# Mutational analysis of a minibinder against a HEAT repeat protein

The target was a HEAT repeat domain-containing protein from Bacilli, possibly a single domain of a larger chain. Its binding site was a mostly helical surface of tyrosines, acidic residues and small nonpolar side chains. All structures and binding effects described here were computed rather than measured.

Target sequence: MYEELDAVLSENSSDDSFYDDGVTYAEELLNDFTDPDWEKIFQNIHSKDDKWKVRLAYCIDDDLGINGLKLLLSMLGETDEVVEYVIDSLRSFNTEEYKEIISSNTQVVEKAQNLLKNASLPVKRVIEEFLLKQ

Starting binder, 77 residues: SKAFRKKLRFLLMAIFRRIEKIAKLIAEGAEKHKEEIEEAKAELKSALTGLYNSIMAKIEAGTLYEALFGEDDDDEQ

Backbone model:
Amino acid sequence: MYEELDAVLSENSSDDSFYDDGVTYAEELLNDFTDPDWEKIFQNIHSKDDKWKVRLAYCIDDDLGINGLKLLLSMLGETDEVVEYVIDSLRSFNTEEYKEIISSNTQVVEKAQNLLKNASLPVKRVIEEFLLKQ
Amino acid sequence: SKAFRKKLRFLLMAIFRRIEKIAKLIAEGAEKHKEEIEEAKAELKSALTGLYNSIMAKIEAGTLYEALFGEDDDDEQ
């Protein structure tokens, strides 16, 4: 599944095309990930560009479970653009167990607070709502 | 639906980012950053087109109200 996901996230497609059709397929692939697929994505994510990482972050919500959460948290060291979308997707992880994992991660709260300083209006809304849950 | 609202949020975030990037590059020197400015303009146009198409598809189908305010029944699986 990883190789197929990488191909979809790497396509030189418009955002309109990806966020209509590509997202559904990418989400289906992620839901079918085996343990080897998870190992590959964690090993390779550092080598991918920002567009790839933003697309990945968009495809992750709490239905993907703990591996989805860990994957989002692994991107907190990326550029501000990537991290903004990571935080947006983190907002779906609302069970008590997930909230504890997120709130105990000092990097995520610090990154959110720093991003808030220069946030655009839609990003500011996302970050403020995220921080209120922490 | 949650999926439609998430897409609109993504497009709005992308639009604001591109506007701010273009403004910053112009302030630093429009000729110096000409190629980067044109790339950012193309990305902005793509995000605006995506927003327009997404809204108009729902308007033409008569489903915009449901898409914006309709109940979500785990349809993001």

The starting binder engaged the target through helix 1. Its Phe10 lay against target Tyr19, Tyr58 and Tyr85, while its Leu12, Met13 and Phe16 gathered around target Pro122. Basic side chains along the helix paired with target carboxylates. Each trial modified the running best, initially this design, and was compared with it.

## 1. A3M

The predicted binding verdict for A3M was steady. Binder Ala3, in helix 1, only grazed target Tyr58, and the longer methionine did no more. Binder Arg9 stopped packing against target Asp88, at little apparent cost. The starting design was retained.

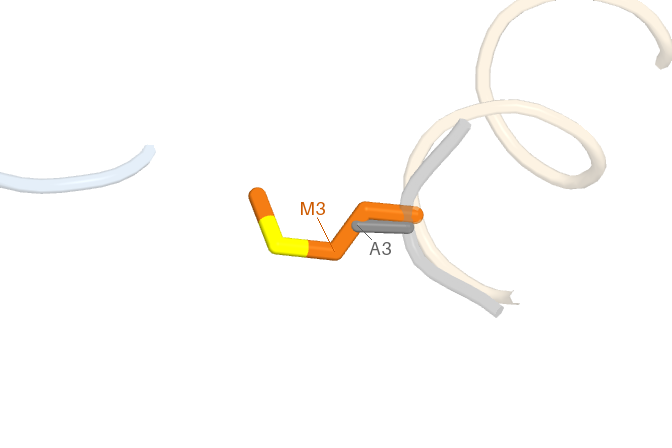
A3M, with the old side chain in gray and the new in orange; target residues, otherwise blue, were too distant to draw. Throughout, dashed lines are the polar contacts of just the one model drawn; the text follows the consensus of the predictions, so the two can differ.

## 2. A3L+E20K+S46A

With A3L+E20K+S46A, the binder was predicted to be far looser than the running best. The original residues were all peripheral: Ala3 brushed target Tyr58, Glu20 brushed target Ser120, and Ser46 in helix 2 just reached target Ser14 and Asp15. The variant could not be placed reliably on the target and was discarded. Such marginal contacts did not explain so large a loss.

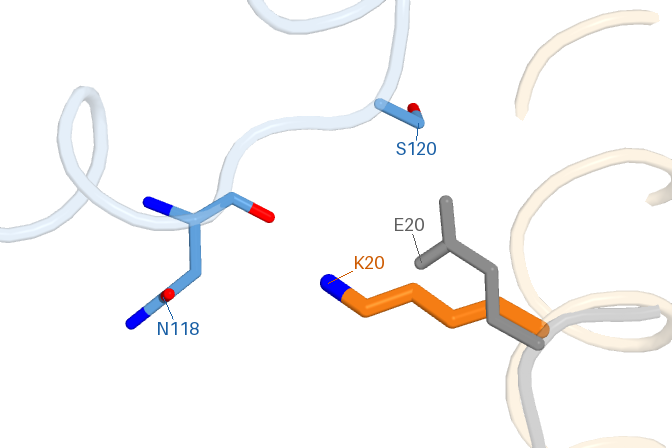
E20K near target Asn118 and Ser120, with the variant overlaid on the earlier design's pose.

## 3. K6M+R9E+F16I

The computed consequence of K6M+R9E+F16I was greatly weakened binding. Binder Lys6 had hydrogen-bonded to the backbone of target Tyr58, Arg9 had formed a salt bridge with target Asp88, and Phe16 had rested on target Ser120 and Pro122. No dependable pose emerged. Methionine lacks a side-chain hydrogen-bond donor, and glutamate would plausibly repel Asp88, but the effects could not be separated. None of the mutations was kept.

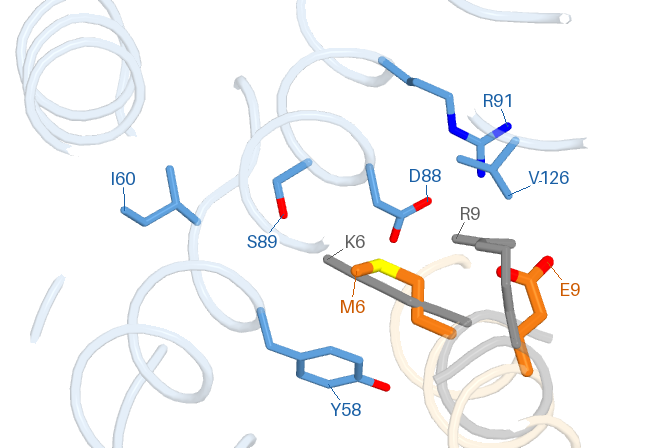
K6M and R9E with target Tyr58, Ile60, Asp88, Ser89, Arg91 and Val126.

## 4. F10W+F16G+R18K

F10W+F16G+R18K rendered the modelled binder less sticky toward the target and was not adopted. Its binding geometry was uncertain. Tryptophan may have been too bulky for the target tyrosines around binder Phe10, while glycine removed the ring that had covered target Pro122 and may have loosened the helix. Lysine kept the charge with which binder Arg18 had paired with target Glu81.

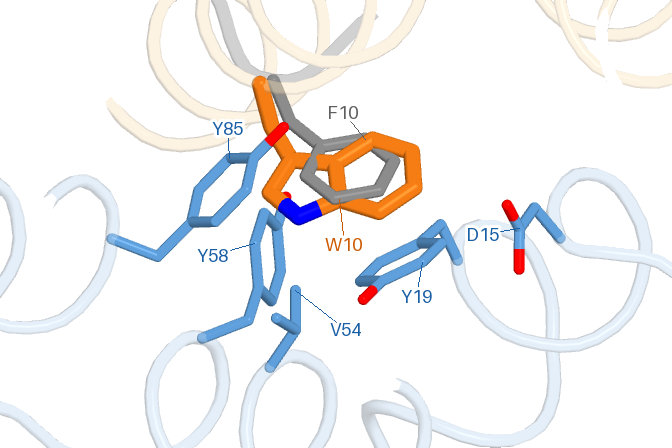
F10W with target Asp15, Tyr19, Val54, Tyr58 and Tyr85.

## 5. K6Y+M13L+R17I

In the modelled complex, K6Y+M13L+R17I bound less favorably than the running best. It removed both the Lys6 amine that had bonded to target Tyr58 and the Arg17 charge that had paired with target Glu84. Leucine also has less reach than Met13, which had touched target Glu84, Tyr85, Pro122 and Val123. Any of these changes could have mattered, since the new contacts remained unresolved. The running best stood.

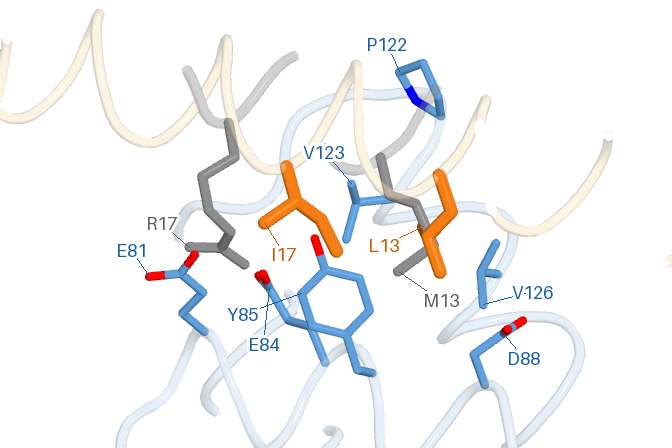
M13L and R17I with target Glu81, Glu84, Tyr85, Pro122 and Val123.

## 6. L12F+R17F+E20S

The L12F+R17F+E20S mutations compromised predicted affinity and were dropped. Binder Leu12 had leaned on target Pro122, Arg17 had engaged target Glu81 and Glu84, and Glu20 had scarcely reached the target. The variant had no reliable pose. Exchanging a salt bridge for a nonpolar ring beside carboxylates was one plausible cause, although R17F was not tested alone.

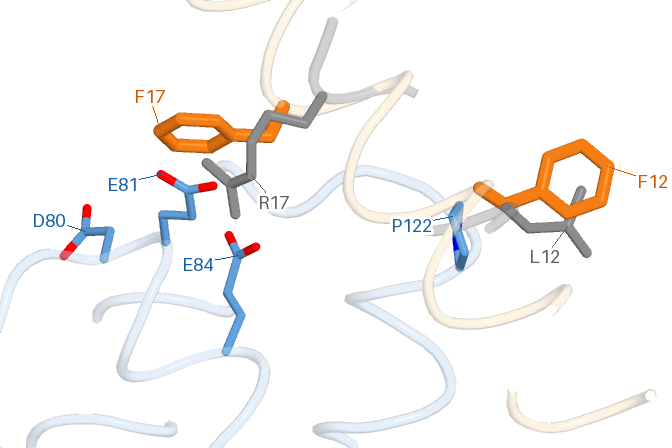
R17F and L12F with target Asp80, Glu81, Glu84 and Pro122.

## 7. K7R

For K7R, the verdict was improved predicted binding, and the variant became the running best. Like lysine, binder Arg7 formed salt bridges with target Asp16 and Asp20 and lay against target Tyr19, although a backbone hydrogen bond to target Tyr58 disappeared. No new partner accounted for the gain. Arginine's flat guanidinium group, able to donate several hydrogen bonds, may simply have suited this acidic and aromatic patch better.

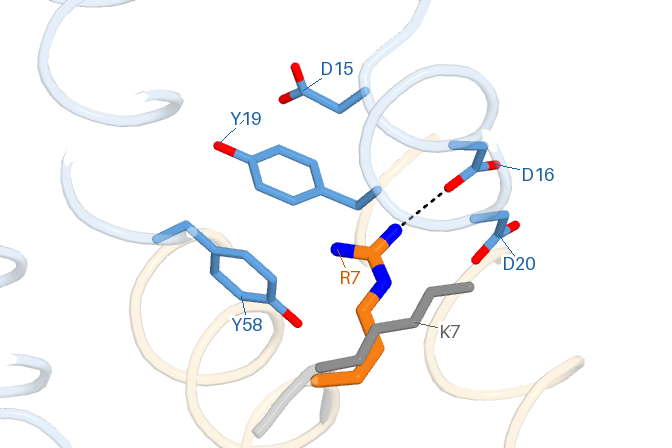
K7R with target Asp15, Asp16, Tyr19, Asp20 and Tyr58.

## 8. A3M on the Arg7 background

With A3M added, the binder was predicted to be far looser than the running best. Binder Ala3 had made only glancing contact with target Tyr58, yet the methionine variant could not be positioned with confidence. The same mutation had been neutral in trial 1, and the contacts did not explain the difference. Ala3 stayed.

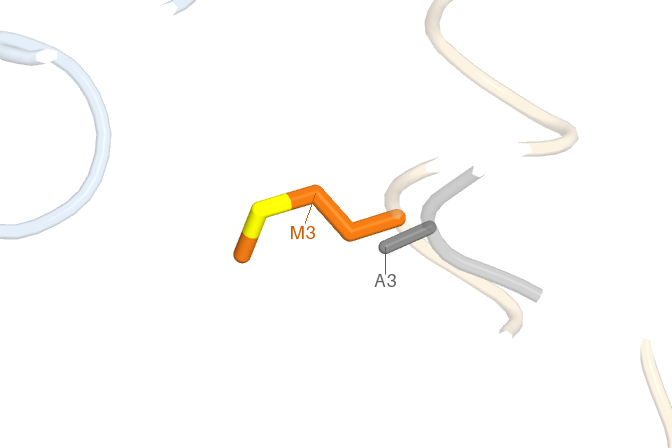
A3M, with no target residue near enough to be drawn.

## 9. K6Y+M13W+G50K

The predicted consequence of K6Y+M13W+G50K was severely weakened binding, and the set was rejected. No trustworthy pose was obtained. Binder Lys6 again lost its hydrogen-bonding amine, and tryptophan may have overfilled the space that Met13 occupied between target Tyr85 and Pro122. Gly50, in helix 2, had just reached target Asp16; any attraction offered by lysine there was evidently insufficient.

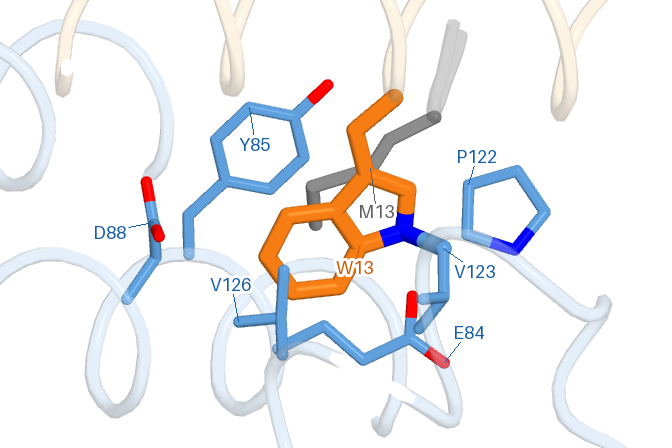
M13W with target Glu84, Tyr85, Asp88, Pro122, Val123 and Val126.

## 10. L48I

L48I made the binder less sticky in the predictions, so leucine was retained. Neither side chain at this helix 2 position touched the target consistently, leaving the loss unexplained by interface contacts. Isoleucine branches close to the backbone and favors helices less than leucine, so it may have disturbed the binder's own fold.

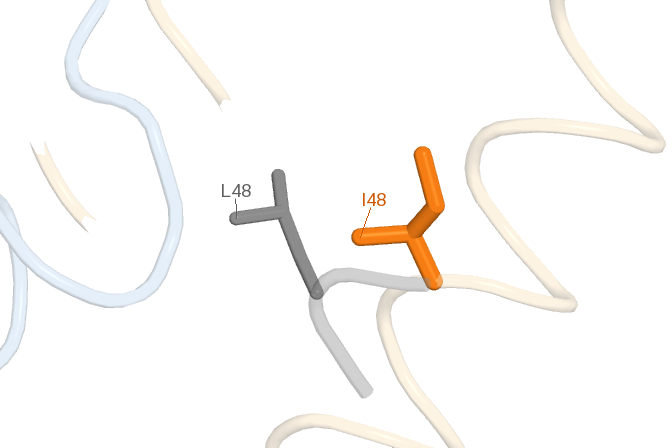
L48I, with the old binder overlaid on the new pose and no target residue close enough to draw.

## 11. L11R+M13F+R18L

The L11R+M13F+R18L variant bound more favorably than the running best in the modelled complex. Binder Leu11 had lacked a stable partner, whereas Arg11 formed a salt bridge with target Asp16. Phe13 kept methionine's contacts and extended them to target Asp88 and Val126, while Leu18 gave up the salt bridge to target Glu81. Binder Arg7 and Phe10 also gained packing against target Tyr58 and Val54, respectively.

The new charge pair and fuller packing probably outweighed the lost bridge, although no single mutation could be credited. All three were carried forward.

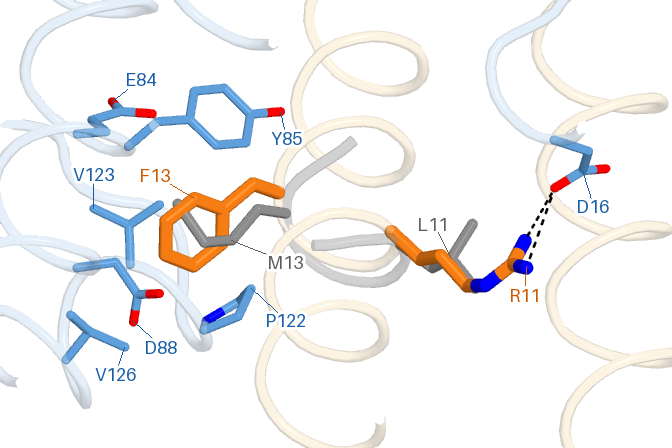
M13F and L11R with target Asp16, Glu84, Tyr85, Asp88, Pro122, Val123 and Val126.

## 12. S46E

The S46E mutation left predicted affinity about unchanged. Binder Ser46 had no persistent target contact in this background, and glutamate only skimmed target Ser14. This helix 2 position seemed too peripheral for the added charge to matter, and the mutation was not kept.

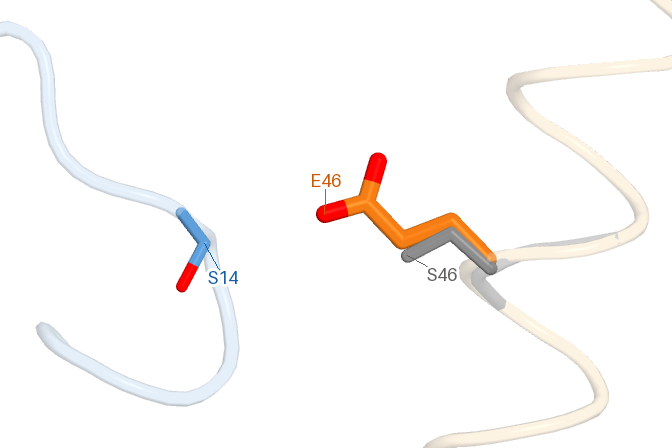
S46E beside target Ser14.

## 13. K6S+F10S+F13W

The computed verdict for K6S+F10S+F13W was greatly worsened binding. By this stage, binder Lys6 hydrogen-bonded to target Ser89 and the backbones of Tyr58 and Ile60, while binder Phe10 and Phe13 covered the middle of the site. The variant found no convincing pose and was discarded. The serines were probably too short to preserve those interactions, and tryptophan may again have crowded position 13.

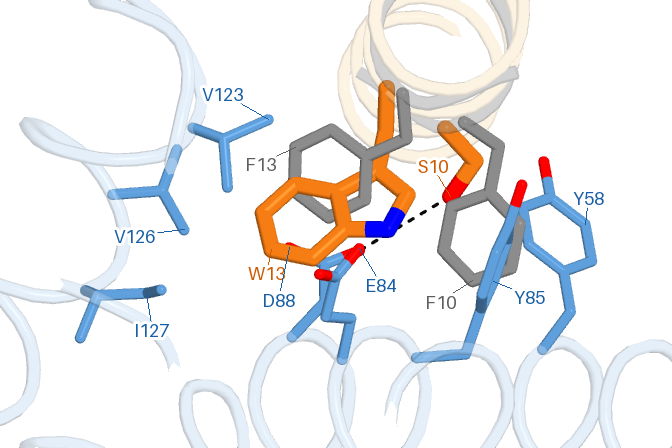
F13W and F10S with target Tyr58, Glu84, Tyr85, Asp88, Val123, Val126 and Ile127.

## 14. R7L+F16G+R17M

With R7L+F16G+R17M, the binder was expected to be far looser than the running best. Leu7 still touched target Tyr19 but lost the Asp16 salt bridge and Tyr58 packing. Gly16 made a backbone hydrogen bond to target Ser120 in place of the ring's packing. Met17 lay against target Glu81, Glu84, Tyr85 and Val123 without a salt bridge.

The pose also shifted. Binder Lys6 and Arg11 gained salt bridges to target Glu27 and Asp20, respectively, and binder Ile19 met target Ser120. However, Lys6 lost its bond to target Ser89, and Arg9 and Phe10 lost packing against target Asp88 and Val54. The new contacts apparently did not compensate, and the variant was set aside.

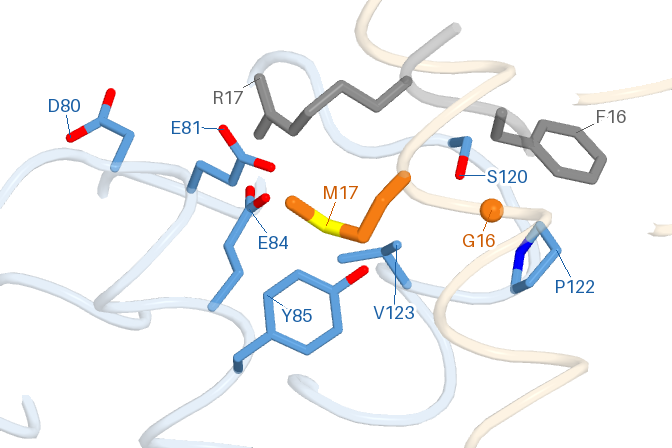
R17M and F16G with target Glu81, Glu84, Tyr85, Ser120, Pro122 and Val123.

## 15. K6F+F13L+E20H

K6F+F13L+E20H resulted in sharply weakened predicted binding and was not retained. Its placement on the target was unresolved. Phenylalanine could not supply the hydrogen bonds of binder Lys6, and leucine may have underfilled the space Phe13 occupied between target Tyr85 and Val126. Glu20 had only brushed target Ser120, so histidine's contribution was unclear.

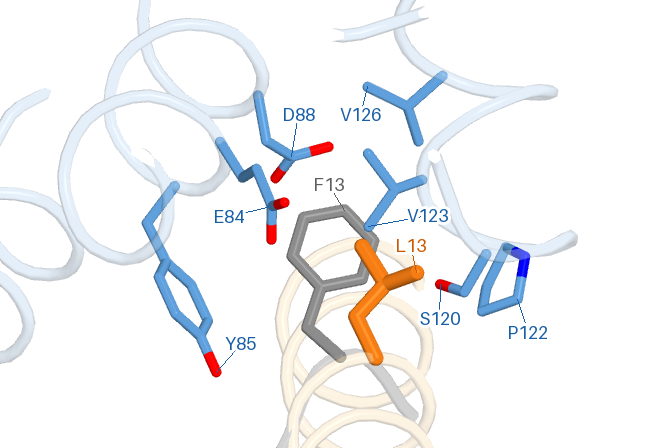
F13L with target Glu84, Tyr85, Asp88, Pro122, Val123 and Val126, the variant overlaid on the earlier design's pose.

## 16. E20A+A30P+A57E

E20A+A30P+A57E rendered the modelled binder stickier toward the target and became the running best. Binder Ala20 lost glutamate's faint contact with target Ser120, while positions 30, in a loop, and 57, in helix 2, had no lasting target contact before or after. The contacts therefore did not explain the gain. Alanine may have stabilized helix 1, or proline stiffened the loop, but neither effect was isolated.

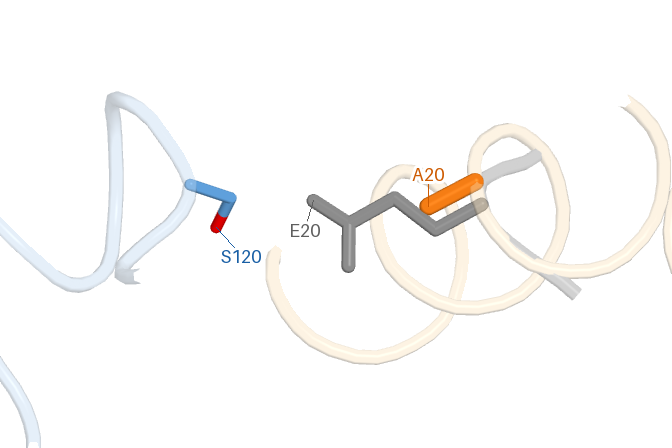
E20A beside target Ser120.

## The best design and the preferences of the site

The best design, from trial 16, carried K7R+L11R+M13F+R18L+E20A+A30P+A57E. It was predicted to bind far better than the starting binder, with a confidently modelled interface.

Final binder: SKAFRKRLRFRLFAIFRLIAKIAKLIAEGPEKHKEEIEEAKAELKSALTGLYNSIMEKIEAGTLYEALFGEDDDDEQ

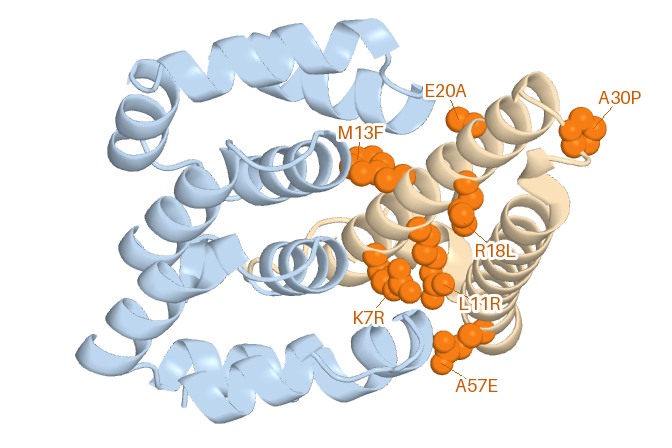
The whole final complex, with the target pale blue, the binder pale orange and side chains differing from the start as orange spheres.

The predictions favored a helix with an aromatic center and basic flanks. Phenylalanine suited binder position 10, against target Tyr19, Val54, Tyr58 and Tyr85, and position 13, against target Tyr85, Pro122, Val123 and Val126. Nonpolar binder Leu12 and Phe16 completed the cover over Pro122. Around this center, binder Arg7 and Arg11 paired with target Asp16, Arg9 with target Asp88, and Arg17 with target Glu84, while Lys6 donated hydrogen bonds to target Tyr58, Ile60 and Ser89. Only the benefit of Arg7 was isolated, and the Arg18 salt bridge appeared dispensable.

The predictions disfavored combinations that removed the charge at binder positions 6, 7, 9 or 17, replaced Phe10 or Phe16, or put leucine or tryptophan at 13, although each warning rested on mutations made together. L48I and, alongside Arg7, A3M were unfavorable individually, so even positions with little or no target contact could not be assumed free to vary.